The surface this binder covers takes in β-strands, nearby loops and a stretch of helix on a GTP-binding protein from Candidatus Lokiarchaeota. The binder, a 74-residue miniprotein, meets it with helices 3 and 4 and the loop between them.

Target sequence: MVYRIKVIIIGEAGVGKTSLVKKFVSGHFTKDYRASIGTNMFIKKLDLNSDKKVSIQIWDIAGQEKWIKMRHLYYRGTHGALIVGDLARKNTFEQIVQFWSPDMKKYCAEVPIILLANKSDLNSDISENDVEIVGKRINAKLIFHTSAKNGENVEKSFEMIAKYALKII

Starting binder: MTPEEQARVVYRQLLEIARHSSRPSEEMRRVLAGVPQDVKEALLELLVSKARAADNQDIARALNVTANEVAAGQ

Predicted starting complex, target first:
């Protein structure tokens, strides 16, 4: 049995959402999504614990202004969310609290959230304590420091959101 | 025809392009350039529904191209 789940990835422009998705899905089976035509939806198959085969649809939502009227289509039916901030730019975490989390919650039922503190390969503009405060404010299940450049916690982040979305943890 | 009926016609065109074209994204954009905005929005809703129902790379490509064209028309 293959389970199908939908995960959205959201956050300010330039935080590395698309880079994280491409790092996770890089390989032989999802090559057709990377063109200049946009990167709104990716598919990857995972093997989770004990014979659970999962097809994860990753919906990479473009910038807020471009999608204001259409966001409901992308949020609808979501099983879990990755919300991304850029460790090198503190304001991107402020925007998670002020806009991205409440915006998603306006259109989605209660879904698991994982906070991704991205660009861990760069000097941080935000303290660890402040990242944890943001995670608490948005009711995140977990916080990962990630880097698309070196792959830190990329696979783990997607595996964990899939597990939460399937309610097996 | 309603926008939803027109969207179904365009949907089939895009899937044929995905199956047969050597340049599917470019050809899809050309087809969509002549499609009214309300039909493109109905088409996007249809593609989202189809993508949720099954894992299909041709549907995913059509969705991504259509989403960009809908956004460009706003």
């Amino acid at each position: 049995m293959v389970y199908r789940i939908k995960v959205i990835i959201i956050g300010e422009a330039g935080v590395g959402k698309t880079s994280l998705v491409k790092k996770f899905v890089s390989g032989h089976f999802t090559k057709d999504y990377r063109a200049s035509i946009g990167t709104n939806m990716f598919i990857k198959k995972l093997d989770l614990n004990s014979d659970k085969k999962v097809s994860i649809q990753i919906w990479d939502i473009a910038g807020q202004e471009k999608w204001i009227k259409m966001r409901h289509l992308y949020y609808r039916g979501t099983h879990g969310a990755l919300i991304v901030g850029d460790l090198a730019r503190k304001n991107t975490f402020e925007q998670i609290v002020q806009f991205w989390s409440p915006d998603m919650k306006k259109y989605c039922a209660e879904v698991p959230i994982i906070l991704l503190a991205n660009k861990s390969d760069l000097n941080s503009d935000i303290s660890e304590n402040d990242v944890e405060i943001v995670g608490k404010r948005i009711n995140a299940k977990l916080i990962f420091h990630t880097s698309a450049k070196n792959g830190e916690n990329v696979e783990k982040s997607f595996e964990m959101i899939a597990k939460y979305a399937l309610k097996i943890i | 025809m309603t926008p939803e009926e027109q969207a179904r016609v365009v949907y089939r065109q895009l899937l044929e392009i995905a199956r047969h074209s050597s340049r599917p994204s470019e050809e899809m954009r050309r087809v969509l350039a002549g499609v009214p905005q309300d039909v493109k929005e109905a088409l996007l809703e249809l593609l989202v529904s189809k993508a949720r129902a099954a894992d299909n790379q041709d549907i995913a490509r059509a969705l991504n191209v259509t989403a960009n064209e809908v956004a460009a028309g706003q």

Every structure and effect here comes from a computer prediction, not a measurement. Each variant makes replacements in the binder and is compared with the reference, the best design so far.

## A51S and R52H

What do A51S and R52H do to binding? They are predicted to strengthen it. On helix 3, S51 keeps alanine's packing against target W59 and its backbone hydrogen bond to target Q57. Binder R52 sits near the like-charged target R76, whereas histidine hydrogen-bonds to target K6. That swap may help, though it is not tested alone. Both replacements enter the reference.

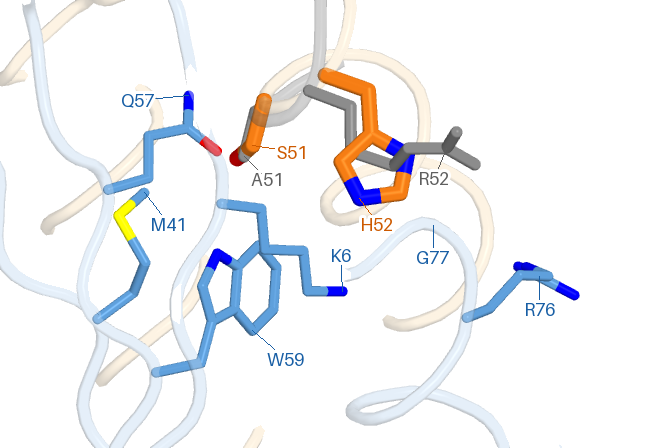
R52H and A51S near target K6, Q57, W59 and R76, with old side chains gray, new ones orange and target residues blue. These views use one predicted model apiece and draw its polar contacts as dashes; only those that persist from model to model count as bonds in the text.

## A53V and N64D

What is the expected affinity change with A53V and N64D? A large decrease, with no reliable placement of the binder. In the reference, A53's backbone bonds to target R4, while N64 on helix 4 bonds to the backbone of target M41. Aspartate lacks asparagine's side-chain hydrogen-bond donor, which could matter here.

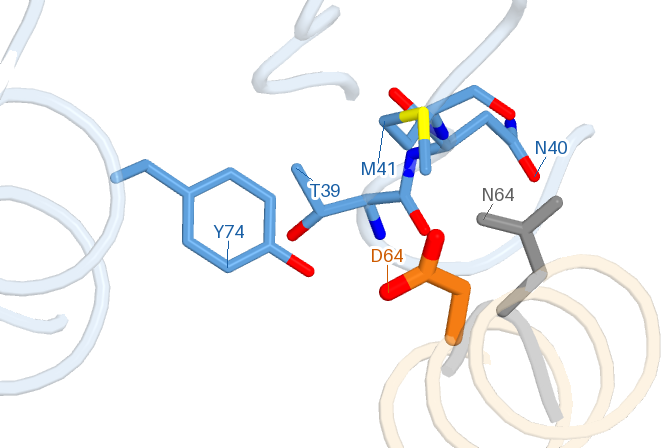
N64D laid onto the reference pose, beside target T39, N40 and M41.

## A53W and A71S

Do A53W and A71S make the binder stick better? No, predicted binding is much worse, and the pose becomes uncertain. Tryptophan adds considerable bulk where helix 3 ends beside target R4, and serine adds polarity where A71 rests on target Q64. Either could be responsible.

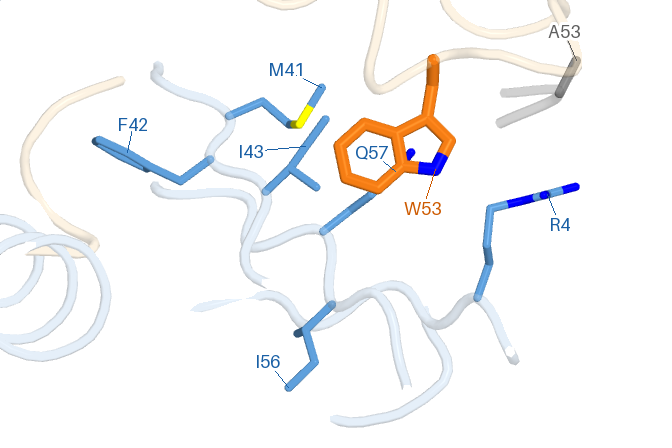
A53W laid onto the reference pose, near target R4, I43 and Q57.

## E41W, A71Q and Q74I

How do E41W, A71Q and Q74I look for binding? Very poor in the model, which finds no convincing pose. Tryptophan cannot keep E41's salt bridge with target K69. The other replacements alter side chains lying against target Q64 and W67, so the lost charge is only one suspect.

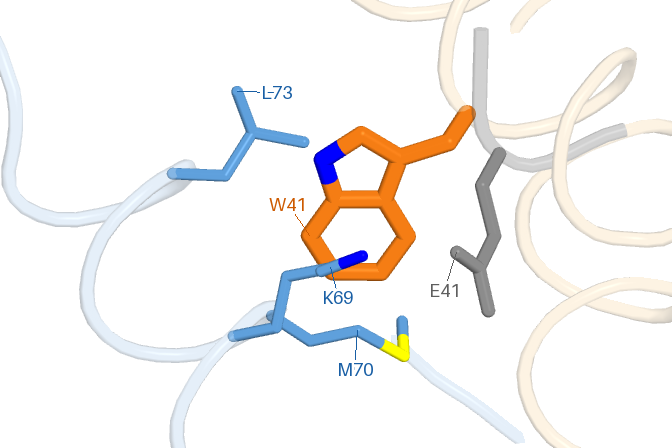
E41W laid onto the reference pose, near target K69, M70 and L73.

## V48L, A71R and Q74H

Do V48L, A71R and Q74H leave binding intact? No, they are predicted to impair it severely, leaving the pose unresolved. Binder V48 nestles against target W59 and L73, A71 against target Q64, and Q74 against target W67. Larger side chains at 48 or 71 may crowd the interface.

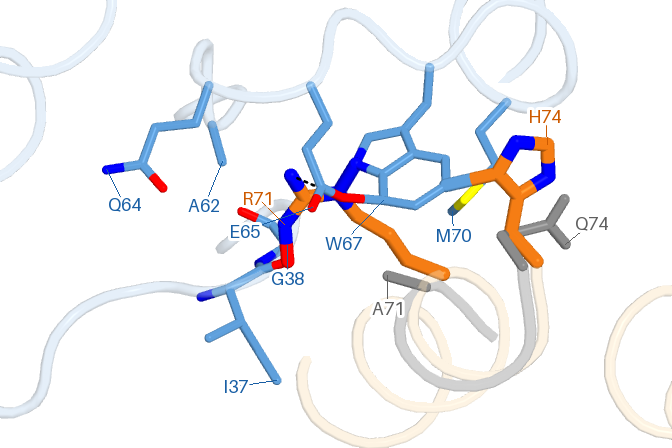
A71R and Q74H near target Q64, E65, W67 and M70.

## S51L and Q74L

Up, down or flat: binding after S51L and Q74L? Sharply up, by prediction. L51 keeps serine's contacts and also reaches target M41, a good hydrophobic partner. At the binder's tail, L74 leaves target W67 and only grazes target K69 and M70.

The pose shifts too. Binder V48 gains target Y74, and H52's backbone bonds to target R4 and Q57, while A53 and D55 lose hydrogen bonds. The benefit may lie in this reseating. Both replacements are carried forward.

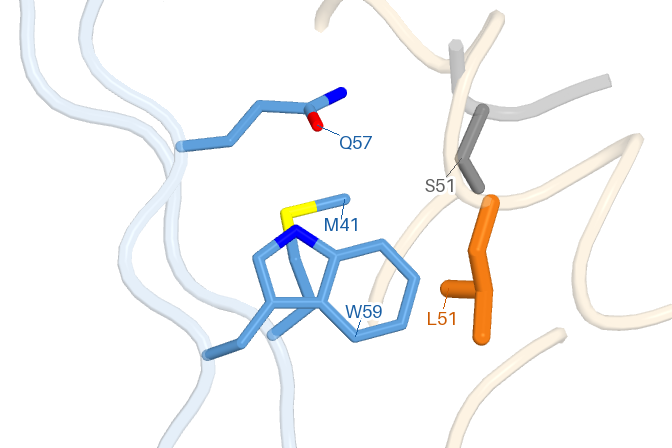
S51L beside target M41, Q57 and W59.

## A54E, D55E and Q57R

What do A54E, D55E and Q57R do to binding? They greatly weaken it in the model, and no dependable pose emerges. In the loop, A54's backbone bonds to target R4 and Q57, while D55 only brushes target I43. The binder's own Q57, on helix 4, packs against target F42 and bonds to the target's I43 backbone. Longer, charged side chains may fit this junction badly.

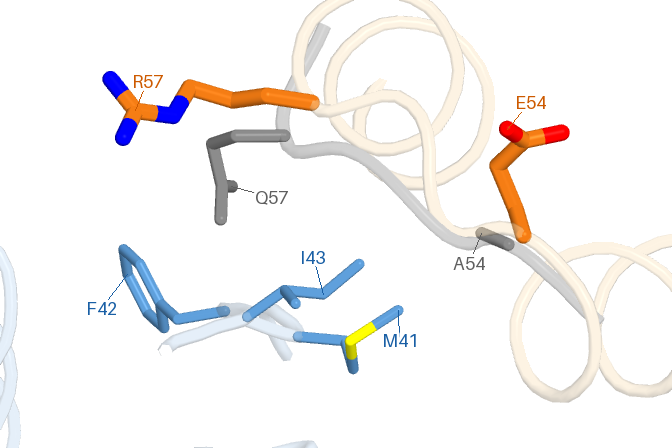
Q57R and A54E laid onto the reference pose, near target M41, F42 and I43.

## L44I and N64E

What affinity change is expected from L44I and N64E? A large decrease. Isoleucine keeps leucine's contacts with target M70 and L73 and adds W67. Glutamate moves the backbone bond from target M41 to N40. Binder V48 also loses target W59, and binder Q57 loses target F42, suggesting a poorer fit across both helices.

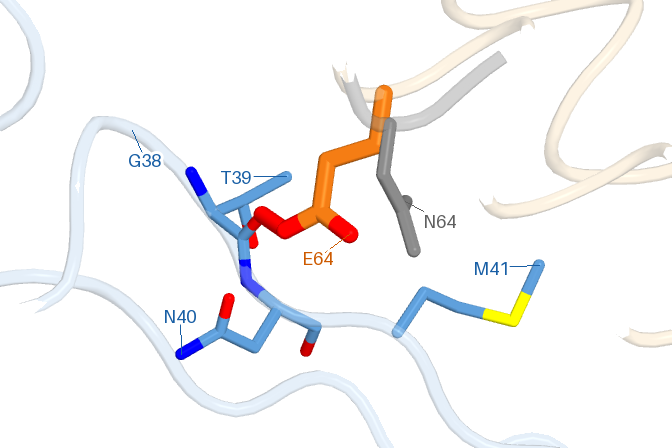
N64E beside target T39, N40 and M41.

## V48A, A67L and A72G

Do V48A, A67L and A72G improve the binder's grip? No, predicted binding is far worse. Shrinking V48 gives up target W59 and Y74, leaving only L73. Binder L67 now presses on target Y74, and position 72 stays marginal, but N64 loses its bond to target M41. The new packing apparently cannot make up for these losses, and glycine may also loosen helix 4.

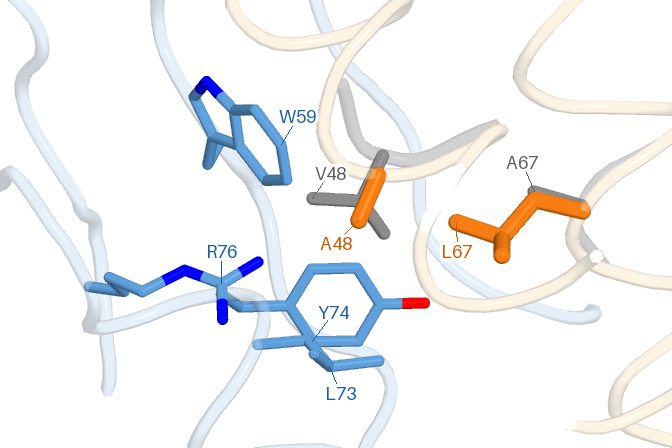
V48A and A67L near target W59, L73 and Y74.

## L51W and A54Q

How does binding look with L51W and A54Q? It deteriorates badly in the prediction, with no trustworthy pose. Binder L51 lies against target M41 and W59, where tryptophan may be too big. Glutamine also adds bulk where A54's backbone meets target R4 and Q57.

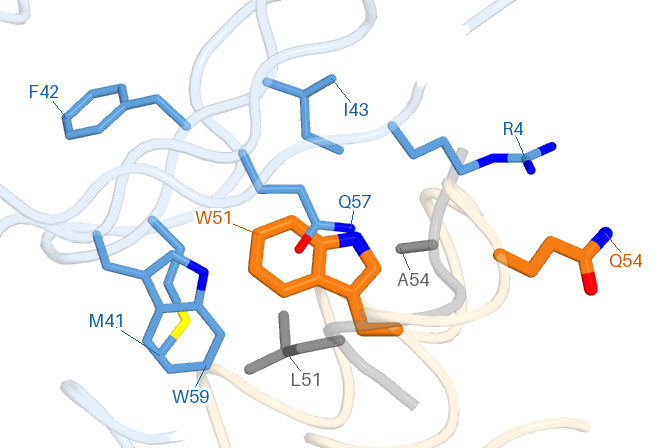
L51W and A54Q near target R4, M41, Q57 and W59.

## L51A, H52R and Q57D

Does binding survive L51A, H52R and Q57D? No, it is predicted to suffer heavily, and the binder's placement is uncertain. The first two restore starting residues beside target W59. The third shortens binder Q57 and removes its side-chain donor, probably costing the bond to the target's I43 backbone. This variant alone cannot separate those effects.

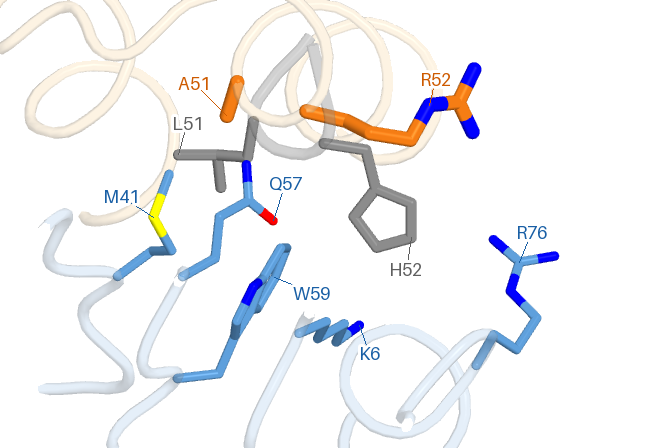
H52R and L51A laid onto the reference pose, near target K6, M41, W59 and R76.

## A53D and Q57L

Up, down or flat after A53D and Q57L? Predicted binding is steeply down, without a credible pose. Binder A53 has little contact with target R4 in this reference, and a complementary charge brings no evident benefit. Leucine at 57 could still pack against target F42, but its side chain cannot bond to the target's I43 backbone.

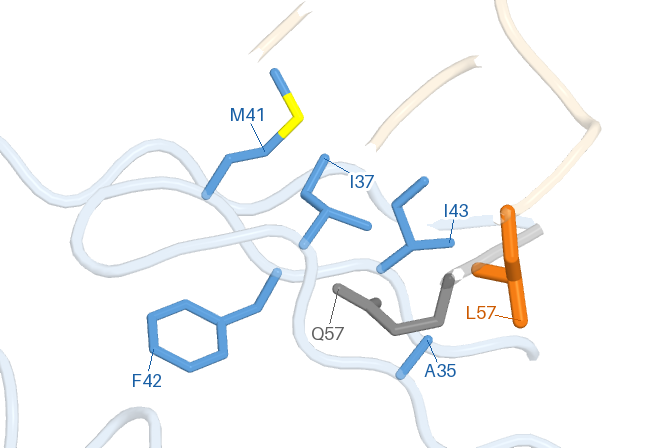
Q57L near target M41, F42 and I43.

## L44M and A54G

What do L44M and A54G do to binding? They are predicted to weaken it greatly. Methionine keeps target M70 and L73 and adds Y74. Glycine, however, loses alanine's backbone bonds to target R4 and Q57, and binder H52 also lets go of R4. A more flexible loop may be the cost, despite new contacts from binder D55.

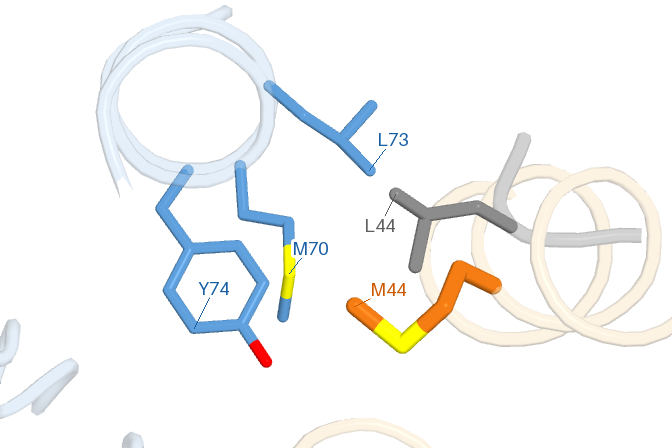
L44M beside target M70, L73 and Y74.

## L51A, H52R and A60L

What is the expected affinity change with L51A, H52R and A60L? An increase. A51 keeps leucine's partners. R52 loses histidine's bonds to target R4 and K6 but packs against target K6, W59 and R76, despite the like charges. On helix 4, A60 only skims target M41 and I43, whereas leucine packs against both and F42.

L51A and H52R also appear in the Q57D variant, so the opposite outcomes trace to Q57D, A60L or both. Better filling of this hydrophobic patch is a plausible explanation. All three replacements join the reference.

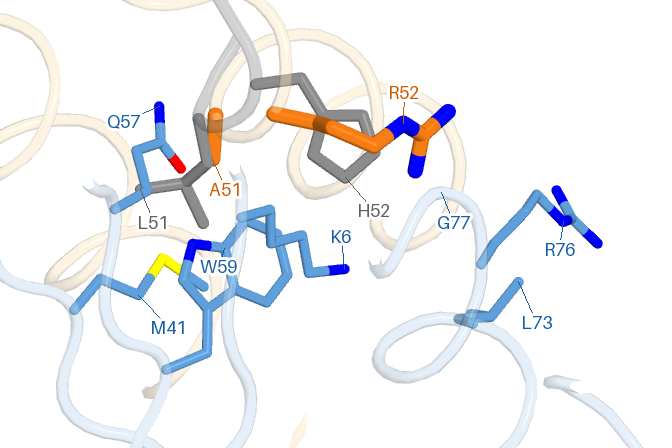
H52R and L51A near target K6, M41, W59 and R76.

## D55T and N68Q

Do D55T and N68Q make the binder hold tighter? No, modelled binding is much worse. Threonine turns a light touch on target R4 into packing. Q68 keeps asparagine's contacts with target G38 and T39 and adds W67. Yet binder N64 loses target N40 and its bond to M41, so the longer amide may displace its neighbor on helix 4.

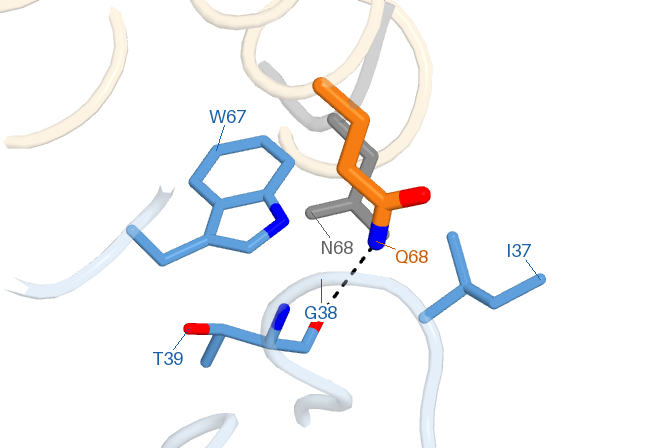
N68Q beside target G38, T39 and W67.

## L60V and A71G

How do L60V and A71G look for binding? Very poor, by prediction. Valine keeps target M41 and I43 but falls short of F42. Position 71 trades slight contact with target Y74 for a backbone bond to target K66. Binder L44 loses target M70 and L73, and E45 loses its salt bridge with target R76, so the disturbance seems to reach helix 3.

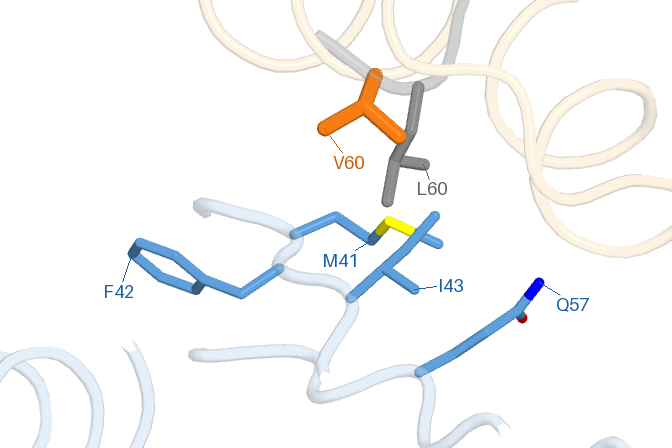
L60V beside target M41, F42 and I43.

## What this target wants

The best design comes from the L51A, H52R and A60L variant. It has a confidently modelled interface and far better predicted binding than the start. With positions 51 and 52 restored, it differs from the start only by A60L and Q74L.

Final binder: MTPEEQARVVYRQLLEIARHSSRPSEEMRRVLAGVPQDVKEALLELLVSKARAADNQDILRALNVTANEVAAGL

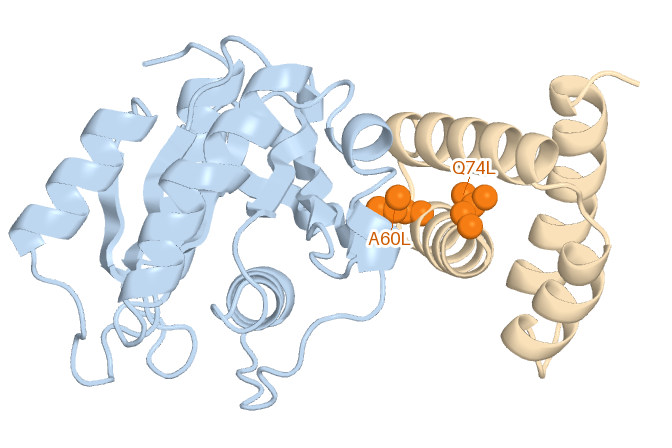
The final complex, with the target pale blue, the binder pale orange and side chains that differ from the start as orange spheres.

The predictions favor medium-sized hydrophobic side chains at the center: binder L44 on target M70 and L73, V48 on target W59, L73 and Y74, and L60 on target M41, F42 and I43. Position 51 accommodates alanine, serine or leucine, and 52 histidine or arginine. Binder L74 accompanies the largest gain, though its scant contacts do not explain why.

Around this center, the predictions favor binder E45 opposite target R76, alanines at 53 and 54 with their backbones facing target R4, and the amides Q57, N64 and N68 bonding to the target backbone at I43, M41 and T39.

They disfavor changing those amides, shrinking 48 or 60, putting tryptophan at 51 or 53, and adding glycine to the loop or helix 4. Every variant combines replacements, so these cautions are inferences rather than verdicts on single residues.